Mutations in a nanobody designed against a nucleotidyl transferase domain protein

The starting design was a 113-residue nanobody (VHH), modelled lying across the strands and neighbouring helices of a polymerase nucleotidyl transferase domain-containing protein from unclassified Deltaproteobacteria. All structures and binding effects described here were inferred by computation, not measured. Numbering runs sequentially along each chain and follows no antibody scheme.

Target sequence: MRRMKLEKNVQKLLRVLKKEYHPEKIILFGSLPTGRVTPSSDVDLCIVKKNIPKRYWDRVKELAPILSENTDVGVDYVIWTPEEFNKELSENNFLKEEILKKGKILYECTV

Starting design: QVQLQESGGGLVQPGGSLRLSCAASGTDFGYGLMGWYRQAPGKERELVASITRRGRPFYAESVEGRFTISRDNVKNTLYLQMNSLKPEDTAMYYCRDIASQSWGQGTQVTVSS

Co-folded model of the target and the binder:
């Protein structure tokens, strides 16, 4: 039940993010790609997008309405530029393990 | 922009415990990944523990089982409970809002007999 609900919300979020937000990369991490889903599990996304505000709160203000209007589960997210994403990969074992090794790339712009 | 201030460092004997706190101020605390880093003399700064907004933790192997990261999104505070402290845990400890890439100023932890 919960796993199927999360998967349905992920599919909807993927469509909406590609259509409305236009990110360069979307990575699913956390309980869903690792199979450790519990009744309280939420969706965890790493979103990589060019040309977003420098102030992180302004990024959240742009994205949060899109996510809240298109999901009925909790969504945990990080919103980074490509440069910030690459820097965190080089400096943060959490990012490497949970996001790249255990995570699932849902979308990646190749251009 | 978020401003971060650590507290709770100090001198402790091996085997002792400390609890670090990181108070955030500003309008946009912790809307993403937060973490604790440390830097020992002559070494690079390293990630010790991180936690997502909804509470999923990750730990460096060297501290797993001894340290516990937590956050209180109502009080805008990040915590690190450090138990079974060893001399090699001696370092300046920094709070970080990893999502916004903001750093605190650090608090010294010294483990010595």
């Amino acid at each position: 039940m919960r796993r199927m609900k999360l998967e349905k919300n992920v599919q909807k979020l993927l469509r909406v993010l590609k259509k409305e937000y236009h990110p360069e990369k979307i990575i699913l991490f956390g309980s869903l790609p690792t199979g450790r889903v519990t009744p309280s599990s939420d969706v965890d996304l790493c979103i990589v997008k060019k040309n977003i505000p420098k102030r992180y709160w302004d990024r959240v203000k742009e994205l949060a309405p899109i996510l809240s209007e298109n999901t009925d589960v909790g969504v945990d997210y990080v919103i980074w530029t490509p440069e910030e994403f690459n820097k965190e990969l080089s400096e943060n074992n959490f990012l490497k393990e949970e996001i790249l090794k255990k995570g699932k790339i849902l979308y990646e712009c190749t251009v | 922009q978020v401003q971060l201030q650590e507290s709770g460092g100090g001198l402790v004997q091996p085997g002792g415990s400390l609890r670090l706190s990181c108070a955030a101020s500003g309008t946009d605390f912790g809307y993403g990944l937060m973490g604790w880093y440390r830097q020992a003399p002559g070494k690079e700064r390293e990630l010790v523990a991180s936690i997502t907004r909804r509470g999923r933790p990750f730990y460096a192997e060297s501290v797993e089982g001894r340290f516990t990261i937590s956050r209180d999104n109502v009080k805008n505070t990040l915590y690190l409970q450090m138990n079974s402290l060893k001399p090699e845990d001696t370092a300046m400890y920094y709070c970080r809002d990893i999502a916004s890439q903001s750093w605190g100023q650090g608090t010294q932890v010294t483990v010595s007999s």

In the binder's CDR1, T27 and D28 made polar contacts with target R55, while Y31 lay against target W57 and V60. CDR2 faced an acidic patch, where R54 and R56 formed salt bridges with target D42 and D44, and T52 hydrogen-bonded to target D76. In CDR3, R96 paired with target E88 and the A99 backbone bonded to target W80. Binder L47 and F58 rested on target F94.

Candidate 1 changed Y to I at position 31 and S to I at position 50. The tyrosine had contacted target W57 and V60, and the serine had grazed target F94. Relative to the reference (the best design so far, initially the starting one), the pair was predicted to be neutral for binding. I31 added target Y56 and I50 met F94 more fully, but these contacts brought no evident gain, and neither mutation was kept.

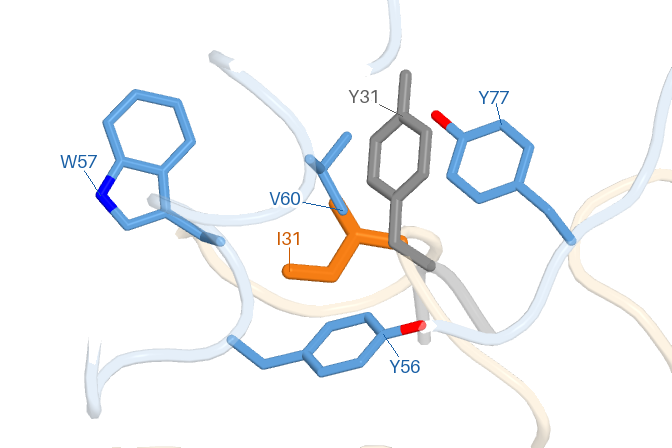
Y to I at position 31 near target Y56, W57 and V60, with the old side chain gray, the new one orange and target residues blue. The close-ups each come from a single predicted structure, whose polar contacts are dashed; the discussion ignores those that don't recur across predictions.

Candidate 2 changed L to F at position 33, which had just reached target V78, and A to S at position 99, which had contacted target Y56 and W80. Predicted binding afterwards was tentatively improved, and this became the reference. F33 lay against target F29, D76 and F94, while S99 kept the alanine's contacts. The larger ring plausibly filled a partly aromatic space, although the mutations were not tested separately.

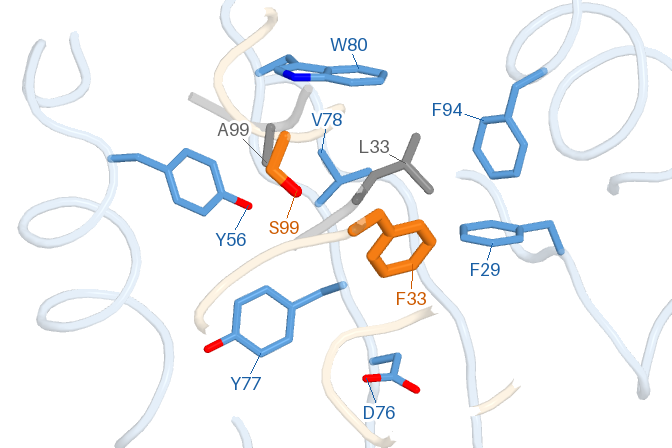
L to F at position 33 and A to S at position 99, with target F29, Y56, D76, W80 and F94.

Candidate 3 changed I to F at position 98, then against target W80 and F94, and S to G at position 99, beside target Y56 and W80. With the reference as baseline, the pair lowered predicted affinity and was dropped. F98 moved to target L95, and G99 lost the W80 bond and most contact with Y56. Either a poorly fitting ring or a looser backbone could have been responsible.

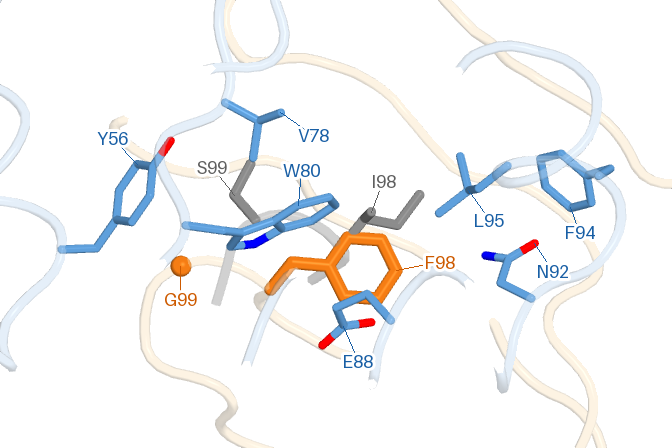
I to F at position 98 and S to G at position 99, with target Y56, W80, F94 and L95.

Candidate 4 changed R to K at position 56 and R to D at position 96, replacing the salt-bridge partners of target D44 and E88. The pair was expected to be strongly detrimental to binding relative to the reference, which stood. No reliable placement emerged. An aspartate facing E88 would probably be repelled, though the shorter lysine may also have mattered.

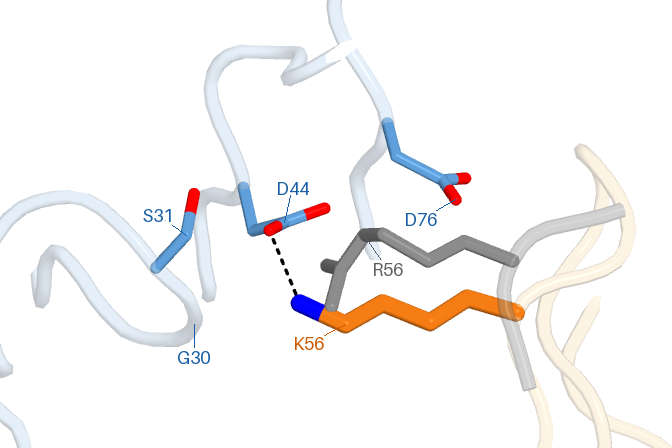
R to K at position 56, with target G30, S31, D44 and D76.

Candidate 5 changed S to D at position 50 and F to L at position 58, which in the reference touched target F94 and E98, respectively. Computed binding was tentatively unchanged, so the reference remained. D50 only brushed target L95, while L58 reached both F94 and E98. The positions may have been tolerant, or the effects may have cancelled.

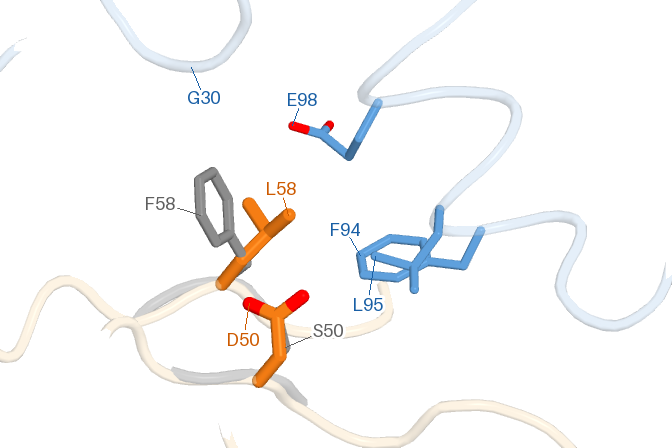
S to D at position 50 and F to L at position 58, with target F94, L95 and E98.

Candidate 6 changed T to V at position 52, where threonine had hydrogen-bonded to target D76. Against the reference, this lowered predicted affinity and was not kept. Valine still touched D76 but could not bond to it. Because the two side chains are nearly the same shape, the missing hydroxyl was the likely cause.

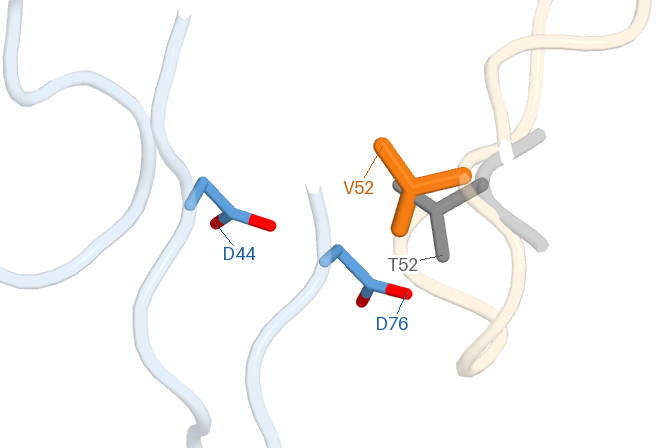
T to V at position 52, with target D44 and D76.

Candidate 7 changed D to N at position 28, which had paired with target R55 and touched W57, and I to P at position 98, which had contacted target W80 and F94. Relative to the reference, the pair was predicted to be highly detrimental to binding and was discarded. The binder's position became uncertain. Loss of the charge, or a proline distorting CDR3, could account for this.

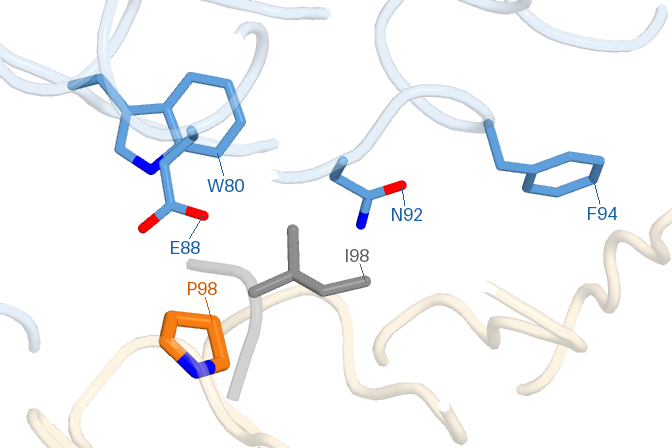
I to P at position 98, with target W80, E88, N92 and F94.

Candidate 8 changed R to K at position 53 and R to L at position 96. These arginines had bonded to the target V75 backbone and to target E88, respectively. Modelled binding appeared greatly reduced, and the reference stayed. New contacts could not be assigned. Another large loss involving R96 suggested that its salt bridge mattered, although neither candidate isolated it.

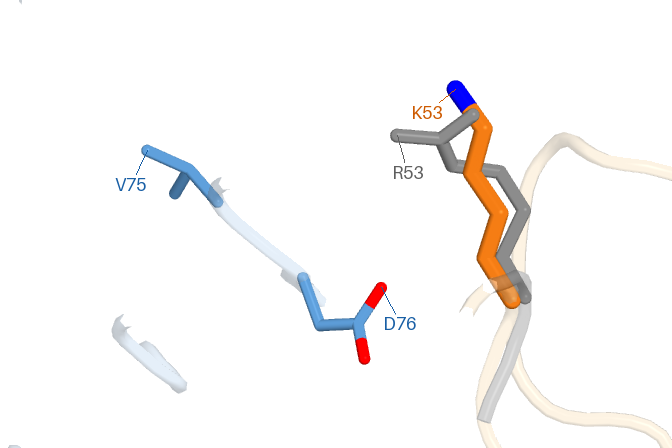
R to K at position 53, with target V75 and D76.

Candidate 9 changed M to V at position 34, which had no lasting target contact, and R to F at position 54, which had engaged target D42, G74 and D76. With the reference as baseline, the pair lowered computed affinity and was set aside. The model gave no dependable arrangement. Phenylalanine cannot form the D42 salt bridge, but an effect of V34 on the fold was also possible.

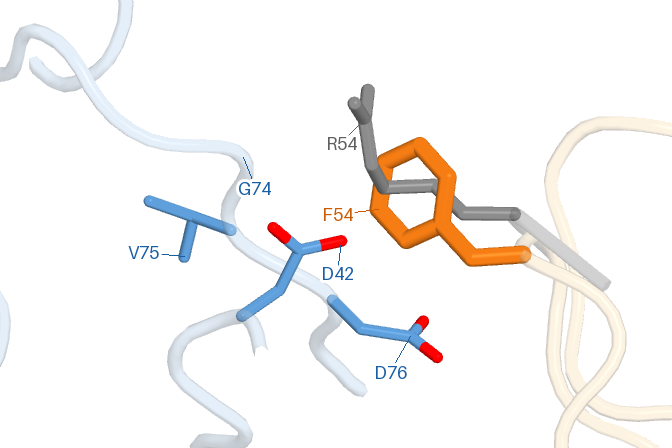
R to F at position 54, with target D42, G74, V75 and D76.

Candidate 10 changed R to A at position 54, the partner of target D42, and S to Y at position 99, beside target Y56 and W80. The pair was expected to be strongly detrimental to binding relative to the reference, which was retained. Again the complex was poorly defined. The lost positive charge, crowding by the tyrosine, or both may have contributed.

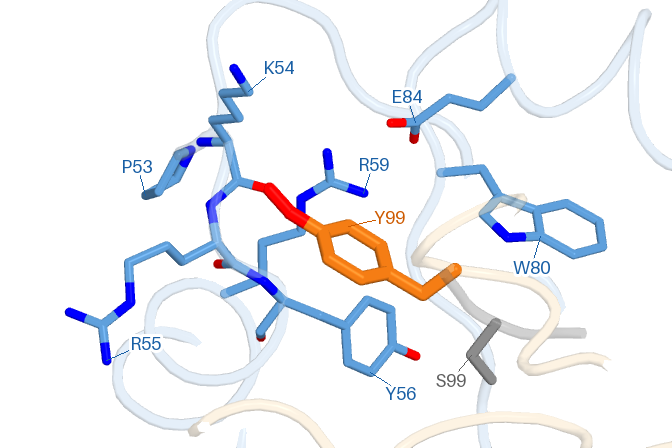
S to Y at position 99, with target R55, Y56, W80 and E84.

Candidate 11 changed T to D at position 27, by then without a stable target contact, and F to V at position 58, against target E98. Predicted binding was tentatively improved, and both mutations entered the reference. V58 kept the E98 contact. D27 lightly touched target R55, while binder D28 settled against target R55 and Y56 and bonded to the Y56 backbone, although binder Y31 left target V60. Added negative charge may have drawn CDR1 toward R55, but the valine's share was unresolved.

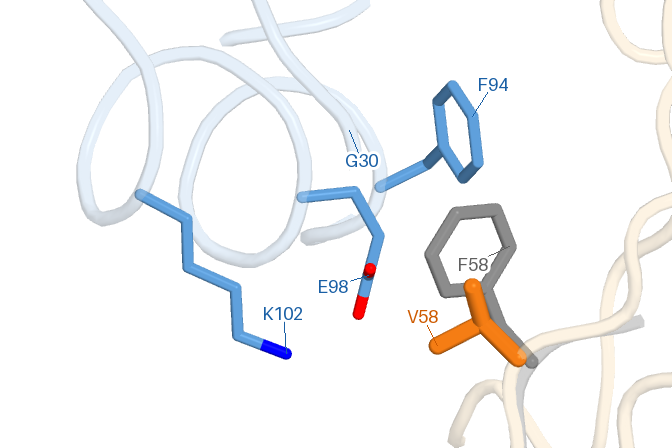
F to V at position 58, with target G30, F94, E98 and K102.

Candidate 12 changed V to R at position 58, where valine had rested on target E98. Compared with the reference, this raised predicted affinity, and it was carried forward. R58 formed a salt bridge with target D44, and binder R54 and R56 both gained bridges to target D76. A long, positive side chain probably suited this cluster of aspartates, which valine could not pair with.

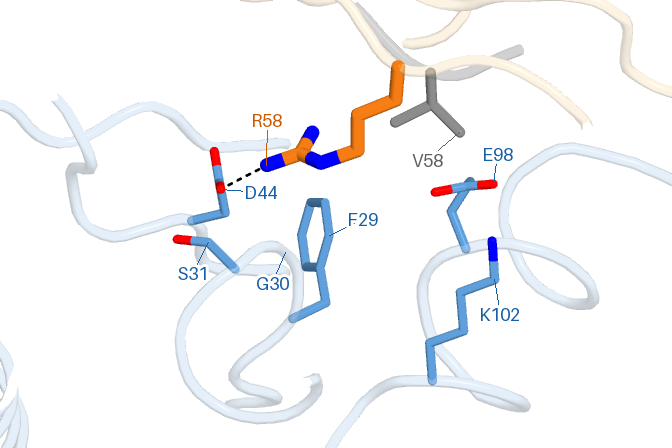
V to R at position 58, with target F29, G30, D44 and E98.

Candidate 13 changed S to F at position 50, against target F94, and S to A at position 100, which had no consistent contact. Relative to the reference, the pair was predicted to be detrimental to binding and was dropped. F50 spread over target F94, L95 and E98, and the framework gained contacts. However, binder F33 lost F94 and binder R54 lost its bridge to target D76, suggesting that the added bulk displaced more useful interactions.

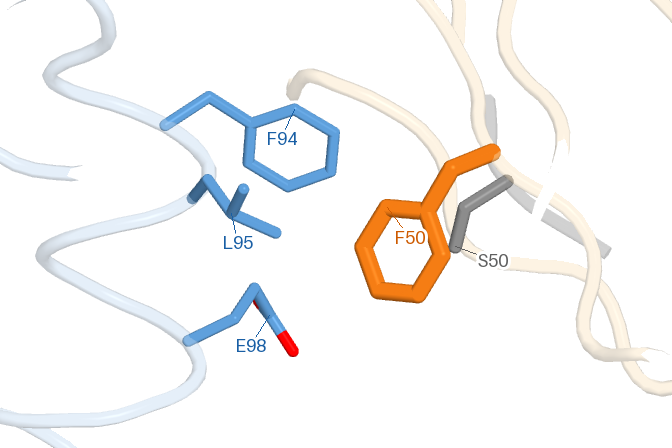
S to F at position 50, with target F94, L95 and E98.

Candidate 14 changed R to F at position 58, paired with target D44, and S to A at position 99, contacting target Y56 and W80. Computed binding afterwards appeared greatly reduced, leaving the reference in place. F58 touched target G30 and E98 instead of D44, and A99 lacked the W80 backbone bond. Alanine had made that bond in the starting design, so the lost charge was the simpler explanation, though not an isolated one.

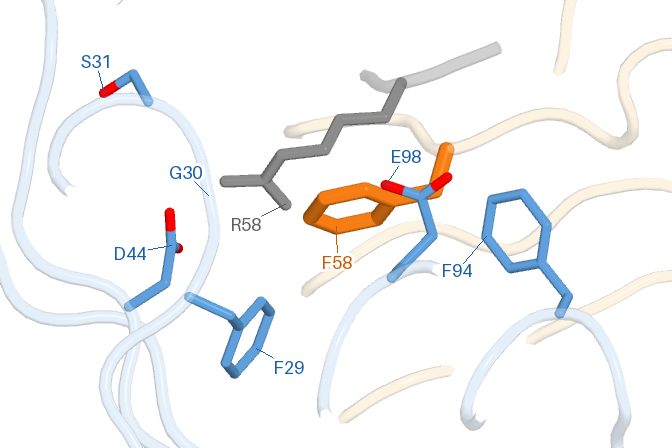
R to F at position 58, with target G30, D44, F94 and E98.

Candidate 15 changed S to F at position 50, beside target F94, and P to A at position 57, which made no persistent contact. Against the reference, the pair lowered modelled affinity and was not kept. A57 gained no lasting contact, and F50 again covered target F94, L95 and E98. Binder F33 lost target V78 and F94, and binder R54 lost its bridge to target D76, again consistent with crowding.

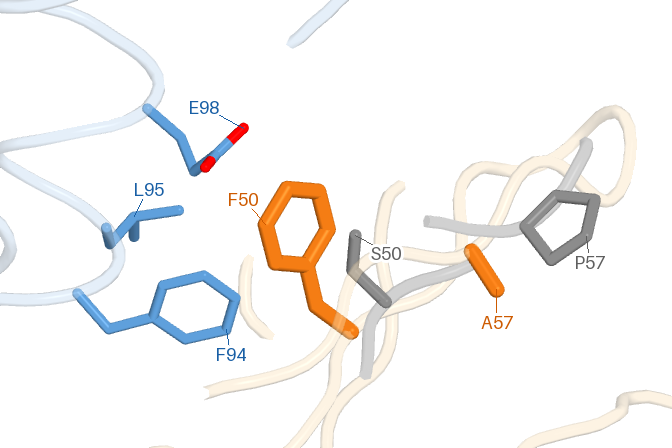
S to F at position 50 and P to A at position 57, with target F94, L95 and E98.

Candidate 16 changed F to S at binder position 29, which had no regular target contact, and R to V at position 58, the partner of target D44. The pair was expected to be detrimental to binding relative to the reference, which stood. V58 returned to target E98, and the bridges from binder R54 and R56 to target D76 disappeared. This reversal supported a role for R58 in organising the charged network.

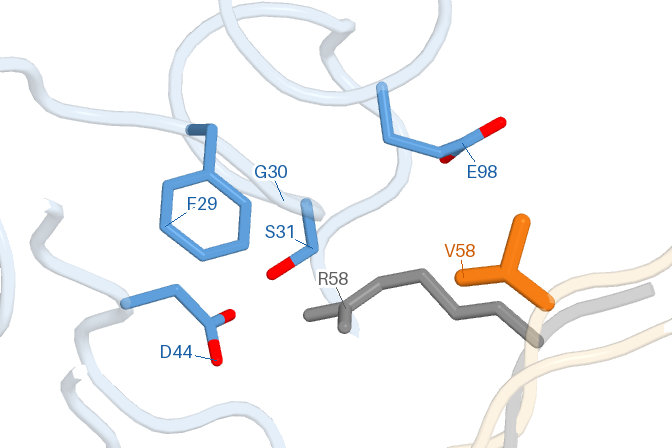
R to V at position 58, with target G30, D44 and E98.

Candidate 17 changed F to L at position 33, which had touched target F29, D76, Y77, V78 and F94, and S to A at position 100, which lacked a stable partner. Predicted binding was tentatively reduced, and the pair was discarded. L33 only skimmed target V78 and L95, A100 grazed target Y56, and binder S50 and I98 lost F94. Leucine was probably too small for the space.

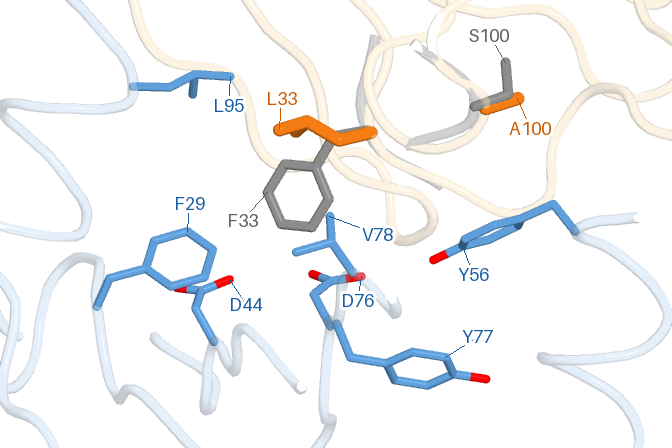
F to L at position 33 and S to A at position 100, with target F29, Y56, D76, V78 and L95.

Candidate 18 changed only S to A at position 100, where serine had no lasting target contact. This kept predicted affinity at the level of the reference, which was retained. A100 just reached target Y56. Its neutrality implied that the losses in candidates 13 and 17 came mainly from binder F50 and L33, respectively.

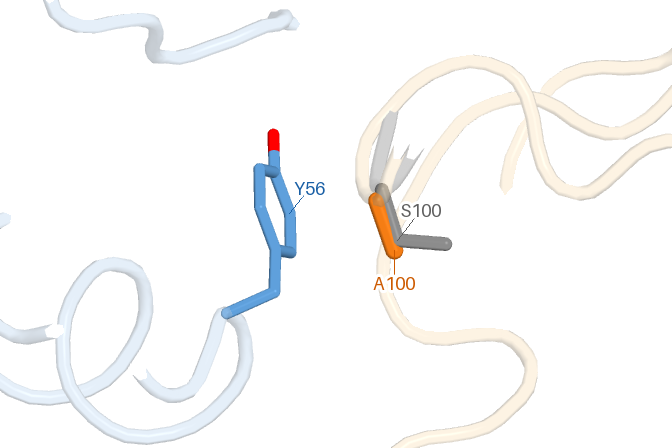
S to A at position 100, with target Y56.

The best design overall was candidate 12, carrying T to D at position 27, L to F at position 33, F to R at position 58 and A to S at position 99. It was predicted to bind far better than the starting design, with moderate confidence in the modelled interface.

Final design: QVQLQESGGGLVQPGGSLRLSCAASGDDFGYGFMGWYRQAPGKERELVASITRRGRPRYAESVEGRFTISRDNVKNTLYLQMNSLKPEDTAMYYCRDISSQSWGQGTQVTVSS

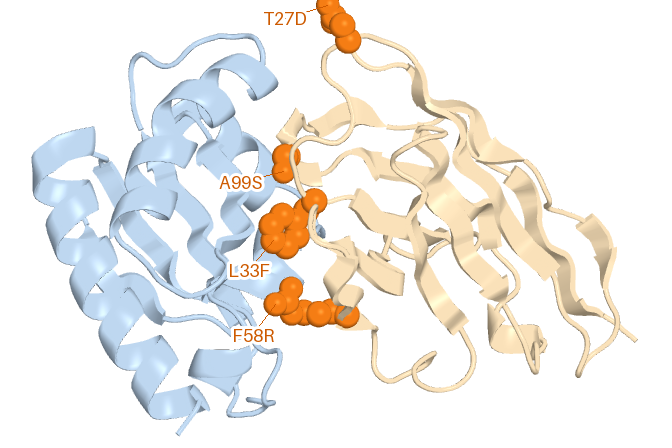
The final complex, with the target pale blue, the binder pale orange and side chains that differ from the start as orange spheres.

The predictions favoured arginines at binder positions 54, 56 and 58 against target D42, D44 and D76, supported by a hydroxyl at position 52. They also favoured an aromatic ring at position 33, between target F29, V78 and F94. Evidence from paired mutations, and so less certain, supported acidic residues at positions 27 and 28 near target R55, arginine at 96 opposite target E88, isoleucine at 98 on target F94, and a small residue such as serine at 99, with its backbone bonded to target W80. The predictions disfavoured removing positive charge from the residues facing the acidic patch, losing the hydroxyl at 52, shrinking residue 33 or placing a bulky ring at 50. Candidates with phenylalanine or proline at 98, or glycine or tyrosine at 99, also fared poorly.